The binder covered a largely helical surface on an XRE-family helix-turn-helix transcriptional regulator from an unclassified Fibrobacter. This surface combined aliphatic and aromatic side chains with charged residues and short loops. The binder was a 91-residue miniprotein with three helices.

Target sequence: MNYKNEEVFNRAFRKLMLELRKNMLCSQTALSKCVGVTRQAISMMECGKRLPSLQGFCELAQGVGLTPAQLMNWLERICEVESNAARPDVRNINMALEYVRNAKESANSAKCV

Starting binder sequence: MSLEEKYNKLFDKFLKIAEEQEKLMREGKDKKKQKELYKELEKIQKEQQKIMKEMKKEGLLDPIELIRLFVRGNGPQSEYLSAAKRYLENQ

The predicted pose of the binder on its target:
Amino acid sequence: MNYKNEEVFNRAFRKLMLELRKNMLCSQTALSKCVGVTRQAISMMECGKRLPSLQGFCELAQGVGLTPAQLMNWLERICEVESNAARPDVRNINMALEYVRNAKESANSAKCV
Amino acid sequence: MSLEEKYNKLFDKFLKIAEEQEKLMREGKDKKKQKELYKELEKIQKEQQKIMKEMKKEGLLDPIELIRLFVRGNGPQSEYLSAAKRYLENQ
Repeated sequence: MNYKNEEVFNRAFRKLMLELRKNMLCSQTALSKCVGVTRQAISMMECGKRLPSLQGFCELAQGVGLTPAQLMNWLERICEVESNAARPDVRNINMALEYVRNAKESANSAKCV
Repeated sequence: MSLEEKYNKLFDKFLKIAEEQEKLMREGKDKKKQKELYKELEKIQKEQQKIMKEMKKEGLLDPIELIRLFVRGNGPQSEYLSAAKRYLENQ
């Protein structure tokens, strides 16, 4: 992934925000309350008009029950998928599979803590 | 069986099928089966989403905490499906 590619990165972050809310089964207003931002800020991130600050990204993760590392790892997976659309590589499939394995282990550990 | 148990069993099934699909992709074998497994994985995730909606409707747990638990698992599954779809489209 080339992080200087603004188009790919912005598309990936929009997808992250949309997938996050889709899987929480909640409104923009409900997500905004979880995270501690305005509904308008959520809307702007979902339409690609806004990126959060580094601290804002960490707060977003914590507001939805993830560590900042978990949310960043998810963003990195989306970035890899979006950047590799024209050049399929089985290593990307293997990396995505490892992400699924690690998520299961993390969910079990969080439940115990 | 509880809804959470049903969800977790579907996650385990998803992982097992995804491992089979990745192996076929890595070995360059049986492209038809690779596509069939993709459709099974999509079906599993849709069933998990139905279970999440049912748990929320029944009010059995804190809705925000429940959603956070399932987002952790469902997000990675969605990214695997995206990667697999692009791989299949370009092979």

All structures were generated computationally, and the binding effects were predicted from them rather than measured. Each trial mutated the template, meaning the best binder so far, and was compared with it.

## Trial 1: Ile67Met + Glu79Lys

In binder helix 3, Ile67 lay against target Met24, while Glu79 formed a salt bridge with target Lys15 and touched Ile78 and Tyr99. The Ile67Met + Glu79Lys variant was predicted to bind far worse and could not be placed reliably on the target. Repulsion between the new lysine and target Lys15 was a plausible cause, although the two mutations were not separated.

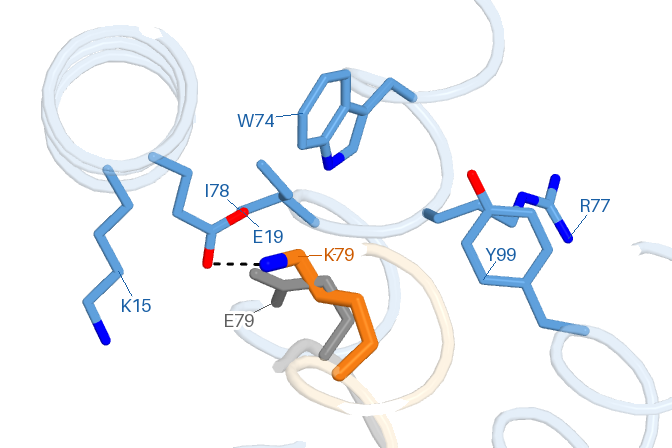
Glu79Lys near target Lys15, Arg77 and Tyr99, with the old side chain gray, the new one orange and target residues blue. These views use one predicted model apiece and draw its polar contacts as dashes; the description keeps to bonds found in a majority of the models.

## Trial 2: Leu15Phe + Glu22Leu + Ser78Asn

In helix 1, Leu15 contacted target Val100 and Arg101, and Glu22 contacted target Ile93 and Leu97. Ser78 in helix 3 grazed target Glu19. Taken together, the mutations appeared binding-neutral in the model. Phe15 additionally reached target Leu97, Leu22 reached Asn94, and Asn78 hydrogen-bonded to target Glu19. The binder's own Glu19 lost packing against target Leu97 and Arg101, perhaps offsetting these gains.

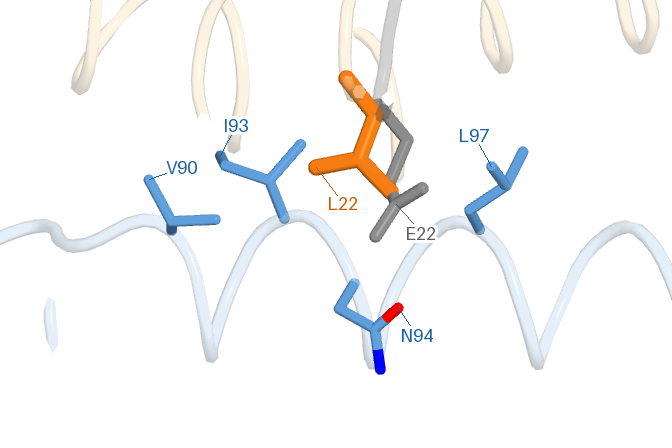
Glu22Leu beside target Ile93, Asn94 and Leu97.

## Trial 3: Glu22Pro + Glu79Lys

This pair replaced Glu22, which rested on target Ile93 and Leu97, and again reversed the charge facing target Lys15. Its computed effect was to lower affinity sharply, leaving no dependable pose. Sharing Glu79Lys with trial 1 made that mutation more suspect, but proline could also have disrupted helix 1.

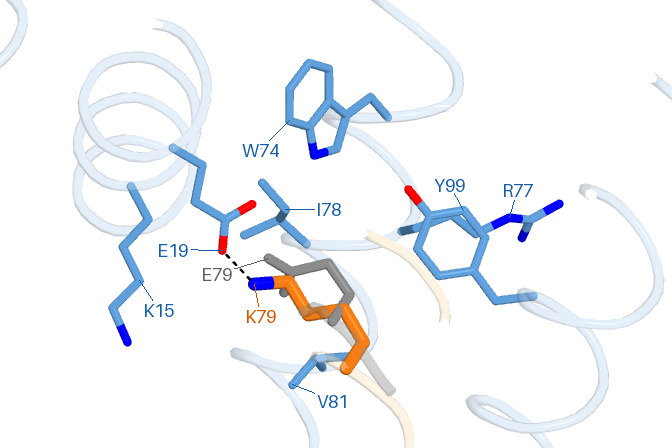
Glu79Lys with target Lys15, Arg77, Val81 and Tyr99.

## Trial 4: Asp12Trp + Arg72Trp + Asn90Ile

Binder Asp12 formed a salt bridge with target Lys104, and Arg72 touched target Leu66. Asn90 hydrogen-bonded to the target backbone at Ala85 and contacted Pro88. The net prediction was much poorer binding, with the binder's position uncertain. Losing two polar links, or having to accommodate two bulky tryptophans, may have been responsible.

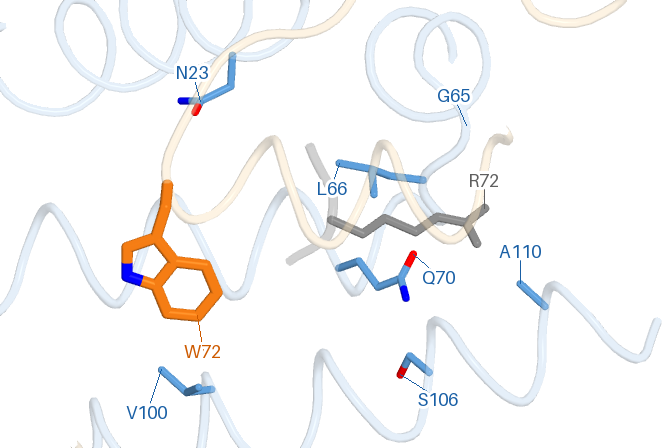
Arg72Trp laid onto the template's pose, near target Gly65, Leu66 and Gln70.

## Trial 5: Glu4Ala + Phe11Leu + Asp12Leu

In helix 1, Glu4 had no persistent partner, Phe11 sat against target Val100 and Lys104, and Asp12 paired with that lysine. With these mutations, the binder was expected to bind less avidly. No reliable pose emerged, but shrinking the aromatic side chain and removing the neighboring charge could both have loosened the hold on target Lys104.

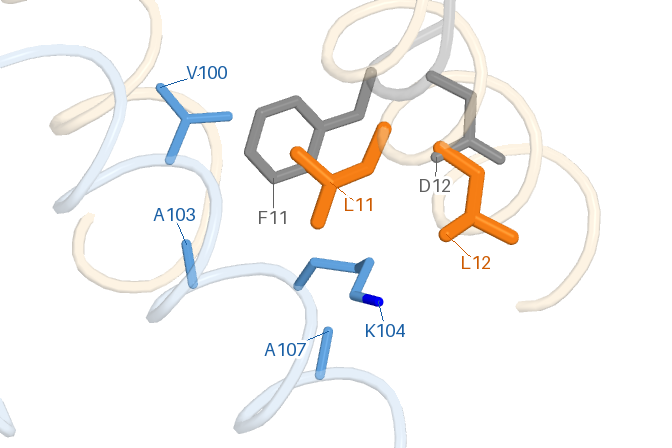
Phe11Leu + Asp12Leu facing target Val100, Ala103 and Lys104.

## Trial 6: Asp12Gly + Lys53Met + Ser78Thr

Asp12, the partner of target Lys104, was replaced along with Lys53, which met target Leu25 from helix 2, and Ser78, which brushed target Glu19. The variant was predicted to bind worse. All three new residues made only marginal contact with those partners. The lost salt bridge and packing probably contributed, as might glycine's low helix propensity.

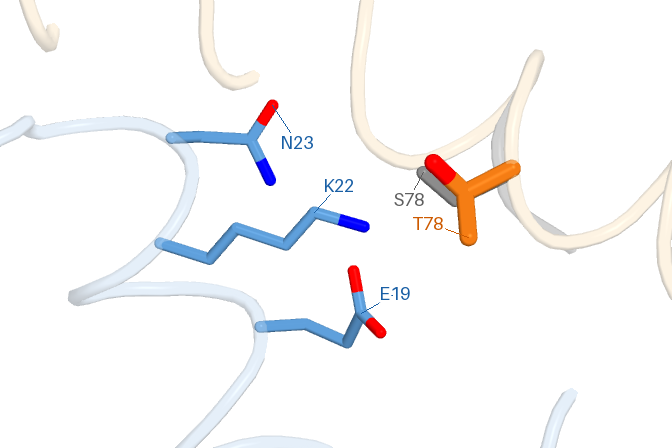
Ser78Thr near target Glu19, Lys22 and Asn23.

## Trial 7: Gln77Pro + Glu79Ala + Arg86Pro

In helix 3, Gln77 skimmed target Val100, while Glu79 and Arg86 formed salt bridges with target Lys15 and Glu82, respectively. As a set, the mutations appeared neutral for predicted binding. Both bridges disappeared and the prolines made little contact, but Ala79 settled against target Trp74 and Tyr99. The Glu79 bridge thus seemed dispensable, suggesting that any harm from Glu79Lys came from adding lysine more than from removing glutamate.

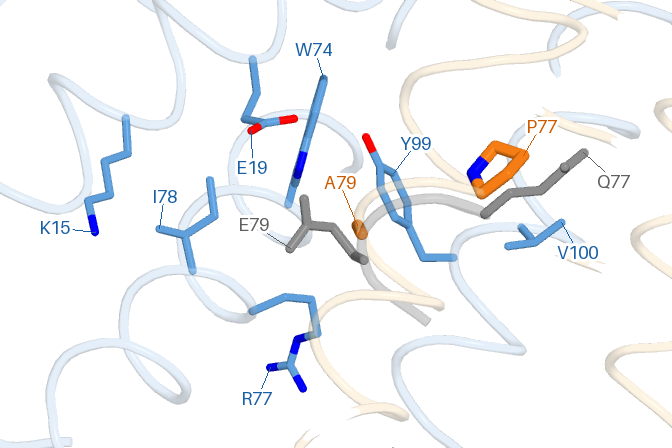
Gln77Pro + Glu79Ala with target Lys15, Trp74, Tyr99 and Val100.

## Trial 8: Glu4Lys + Val71Ala + Ala84Val

Binder Val71 contacted target Asn23 and Trp74, Ala84 just reached target Ile93, and Glu4 had no stable contact. The mutations lowered the computed affinity. Val84 packed against target Ile93 and Lys4 remained free, but Ala71 exchanged both former partners for target Leu66. Alanine was probably too small to cover the tryptophan.

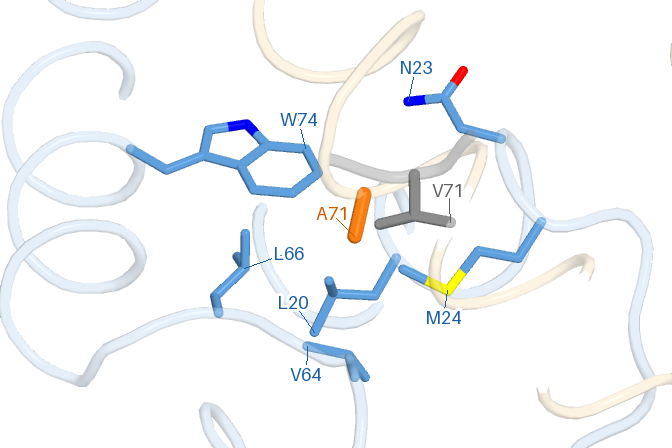
Val71Ala beside target Asn23, Leu66 and Trp74.

## Trial 9: Ala83Ile

Ala83 in helix 3 made only glancing contact with target Val81, Ile93 and Ala96. The prediction for Ala83Ile was essentially unaffected binding, so the starting design remained the template. Ile83 packed against target Val81, Asn92 and Ile93, while binder Asn90 lost contact with target Pro88. The extra packing alone brought no clear benefit.

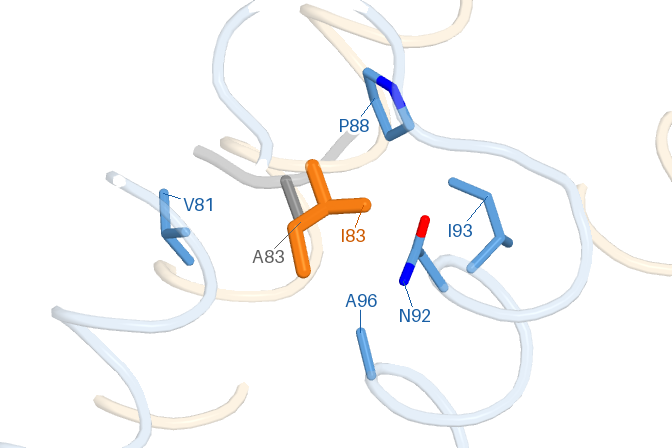
Ala83Ile among target Val81, Asn92, Ile93 and Ala96.

## Trial 10: Ile67Leu + Gly75Glu + Ala83Ile

Ala83Ile was combined with replacements of Ile67, which touched target Met24, and Gly75, which scarcely reached target Trp74. With these mutations, the binder was expected to bind more avidly, and it became the template.

Leu67 fitted into a hydrophobic cluster of target Leu20, Met24, Val64, Leu66 and Trp74. Glu75 lay against target Trp74 and Tyr99 and hydrogen-bonded to the tyrosine, while Ile83 met target Pro88, Asn92 and Ile93. Binder Arg86 lost its salt bridge. Because Ala83Ile alone had been neutral, the gain probably required leucine's different branching, the new side chain at position 75, or both.

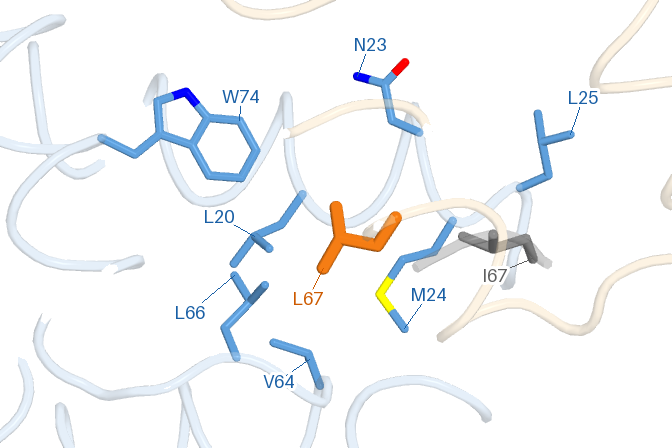
Ile67Leu with target Leu20, Met24, Val64, Leu66 and Trp74.

## Trial 11: Glu4Phe + Arg86Lys

In the new template, Glu4 grazed target Lys111. Arg86 hydrogen-bonded to the target backbone at Asn84 and Ala86 and touched Pro88. The Glu4Phe + Arg86Lys variant was predicted to bind better and was carried forward. Phe4 contacted target Cys112, and Lys86 stayed against Pro88 while bonding to the backbone of target Val81. Either the added nonpolar contact or the relocated hydrogen bond could have helped.

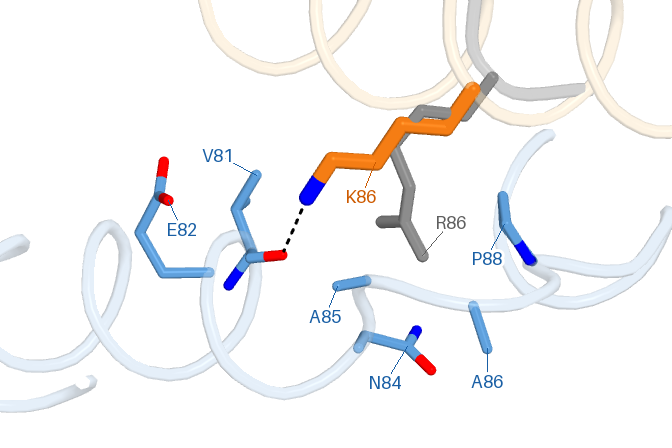
Arg86Lys near target Val81, Asn84, Ala86 and Pro88.

## Trial 12: Glu22Phe

Binder Glu22 lay across target Ile93 and Leu97 and hydrogen-bonded to Asn94. Taken on its own, Glu22Phe appeared to favor binding in the model, and it joined the template. The ring contacted all three residues and also target Val90. This mostly aliphatic patch probably suited a broad hydrophobic side chain better than a carboxylate. Leucine, part of the neutral combination in trial 2, had not extended to Val90.

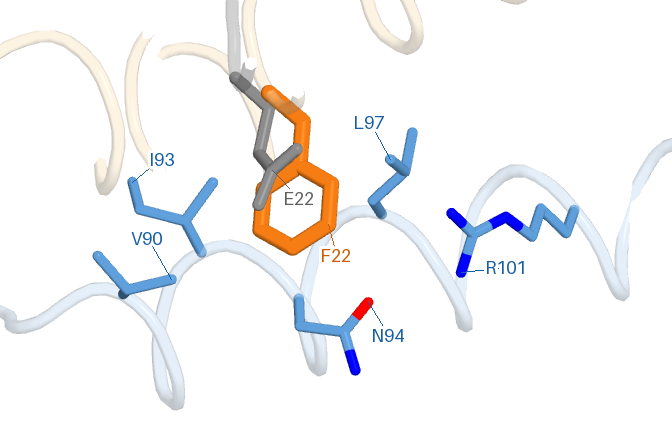
Glu22Phe facing target Val90, Ile93, Asn94 and Leu97.

## Trial 13: Pro63Ala + Lys86Ala

In helix 3, Pro63 contacted target Met24 and Cys26, while Lys86 lay along target Val81 and Pro88 and bonded to the Val81 backbone. The two alanines greatly lowered predicted affinity. Ala63 retained only target Met24, and Ala86 only Pro88. Trimming contacts at both ends of the helix may explain the decline, although each mutation's share was unresolved.

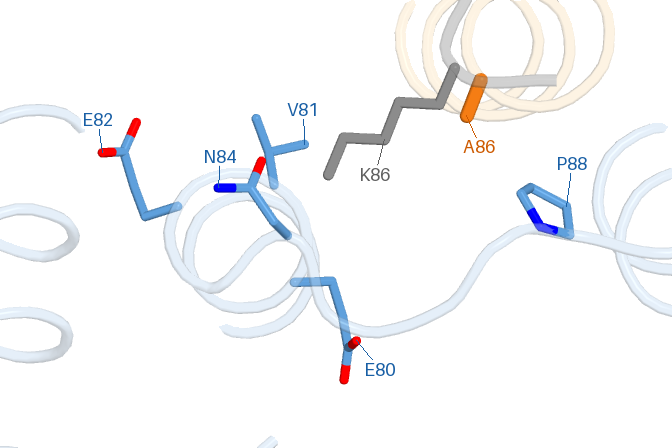
Lys86Ala beside target Val81, Asn84 and Pro88.

## Trial 14: Lys43Glu + Arg68Gln + Glu79Phe

Lys43 in helix 2 had no lasting contact, Arg68 bonded to the backbone of target Gly65, and Glu79 now rested on target Arg77 and Tyr99. The computed result was improved binding, and all three mutations were kept. Glu43 remained unengaged and Gln68 preserved the backbone bond, whereas Phe79 spanned target Arg77, Glu80, Val81, Ala96 and Tyr99. This wider packing made Glu79Phe the likeliest contributor, though it was not tested alone.

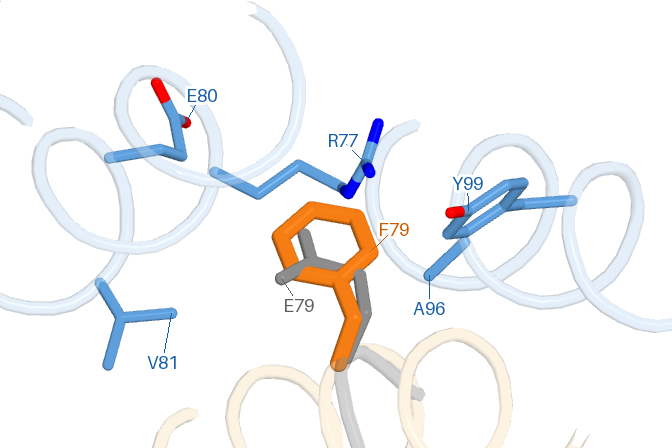
Glu79Phe among target Arg77, Glu80, Val81, Ala96 and Tyr99.

## Trial 15: Gln49Ser + Arg72Lys

Binder Gln49 and Arg72 only brushed target Lys22 and Ala103, respectively. With Gln49Ser + Arg72Lys, the binder was expected to bind much as before, and the template was retained. Ser49 had no consistent partner and Lys72 stayed marginal, suggesting that both positions were peripheral.

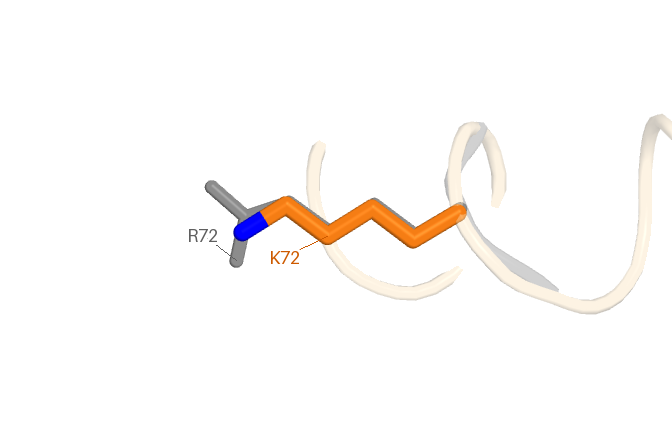
Arg72Lys, with no target residue close enough to be drawn.

## Trial 16: Asp12Asn + Phe79Asp + Gln91Leu

Binder Asp12 still paired with target Lys104, Phe79 occupied the patch around target Val81 and Tyr99, and the terminal Gln91 made no regular contact. The variant was predicted to bind far worse and yielded no trustworthy pose. Neutralizing Asp12 and substituting a short acid for the ring near target Glu80 were both plausible causes.

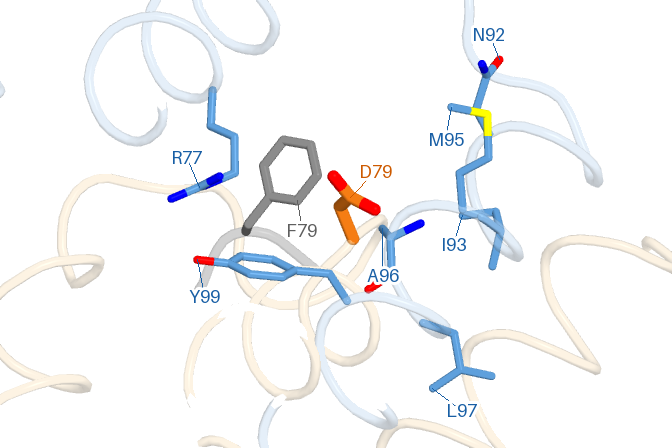
Phe79Asp laid onto the template's pose, near target Arg77, Ala96 and Tyr99.

## Final design

The best design came from trial 14 and carried Glu4Phe + Glu22Phe + Lys43Glu + Ile67Leu + Arg68Gln + Gly75Glu + Glu79Phe + Ala83Ile + Arg86Lys. It was predicted to bind far better than the starting binder, with a confidently modelled interface.

Final binder sequence: MSLFEKYNKLFDKFLKIAEEQFKLMREGKDKKKQKELYKELEEIQKEQQKIMKEMKKEGLLDPIELLQLFVRGNEPQSFYLSIAKKYLENQ

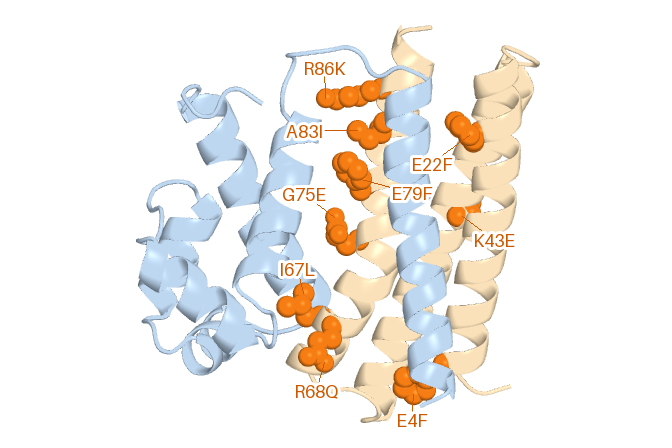
The final complex, with the target pale blue, the binder pale orange and side chains that differ from the start as orange spheres.

## What the target wanted from a binder

The predictions favored extensive hydrophobic packing from helices 1 and 3. The clearest case was phenylalanine at binder position 22, over target Val90, Ile93 and Leu97. Combined mutations also supported leucine at 67 in the cluster around target Met24 and Trp74, and phenylalanine at 79 against target Val81 and Tyr99. Binder Phe11, Leu15, Pro63, Val71, Pro76, Tyr80, Ile83 and Tyr87 supplied much of the remaining nonpolar face.

The favored polar residues had specific partners: Asp12 with target Lys104, Glu75 with target Arg77 and Tyr99, and Lys86 with the target backbone at Val81 and Ser83. The predictions disfavored variants that replaced Asp12, put lysine or aspartate at 79, shortened Val71, or reduced both Pro63 and Lys86 to alanine, although each of these cautions rested on mutations made in combination.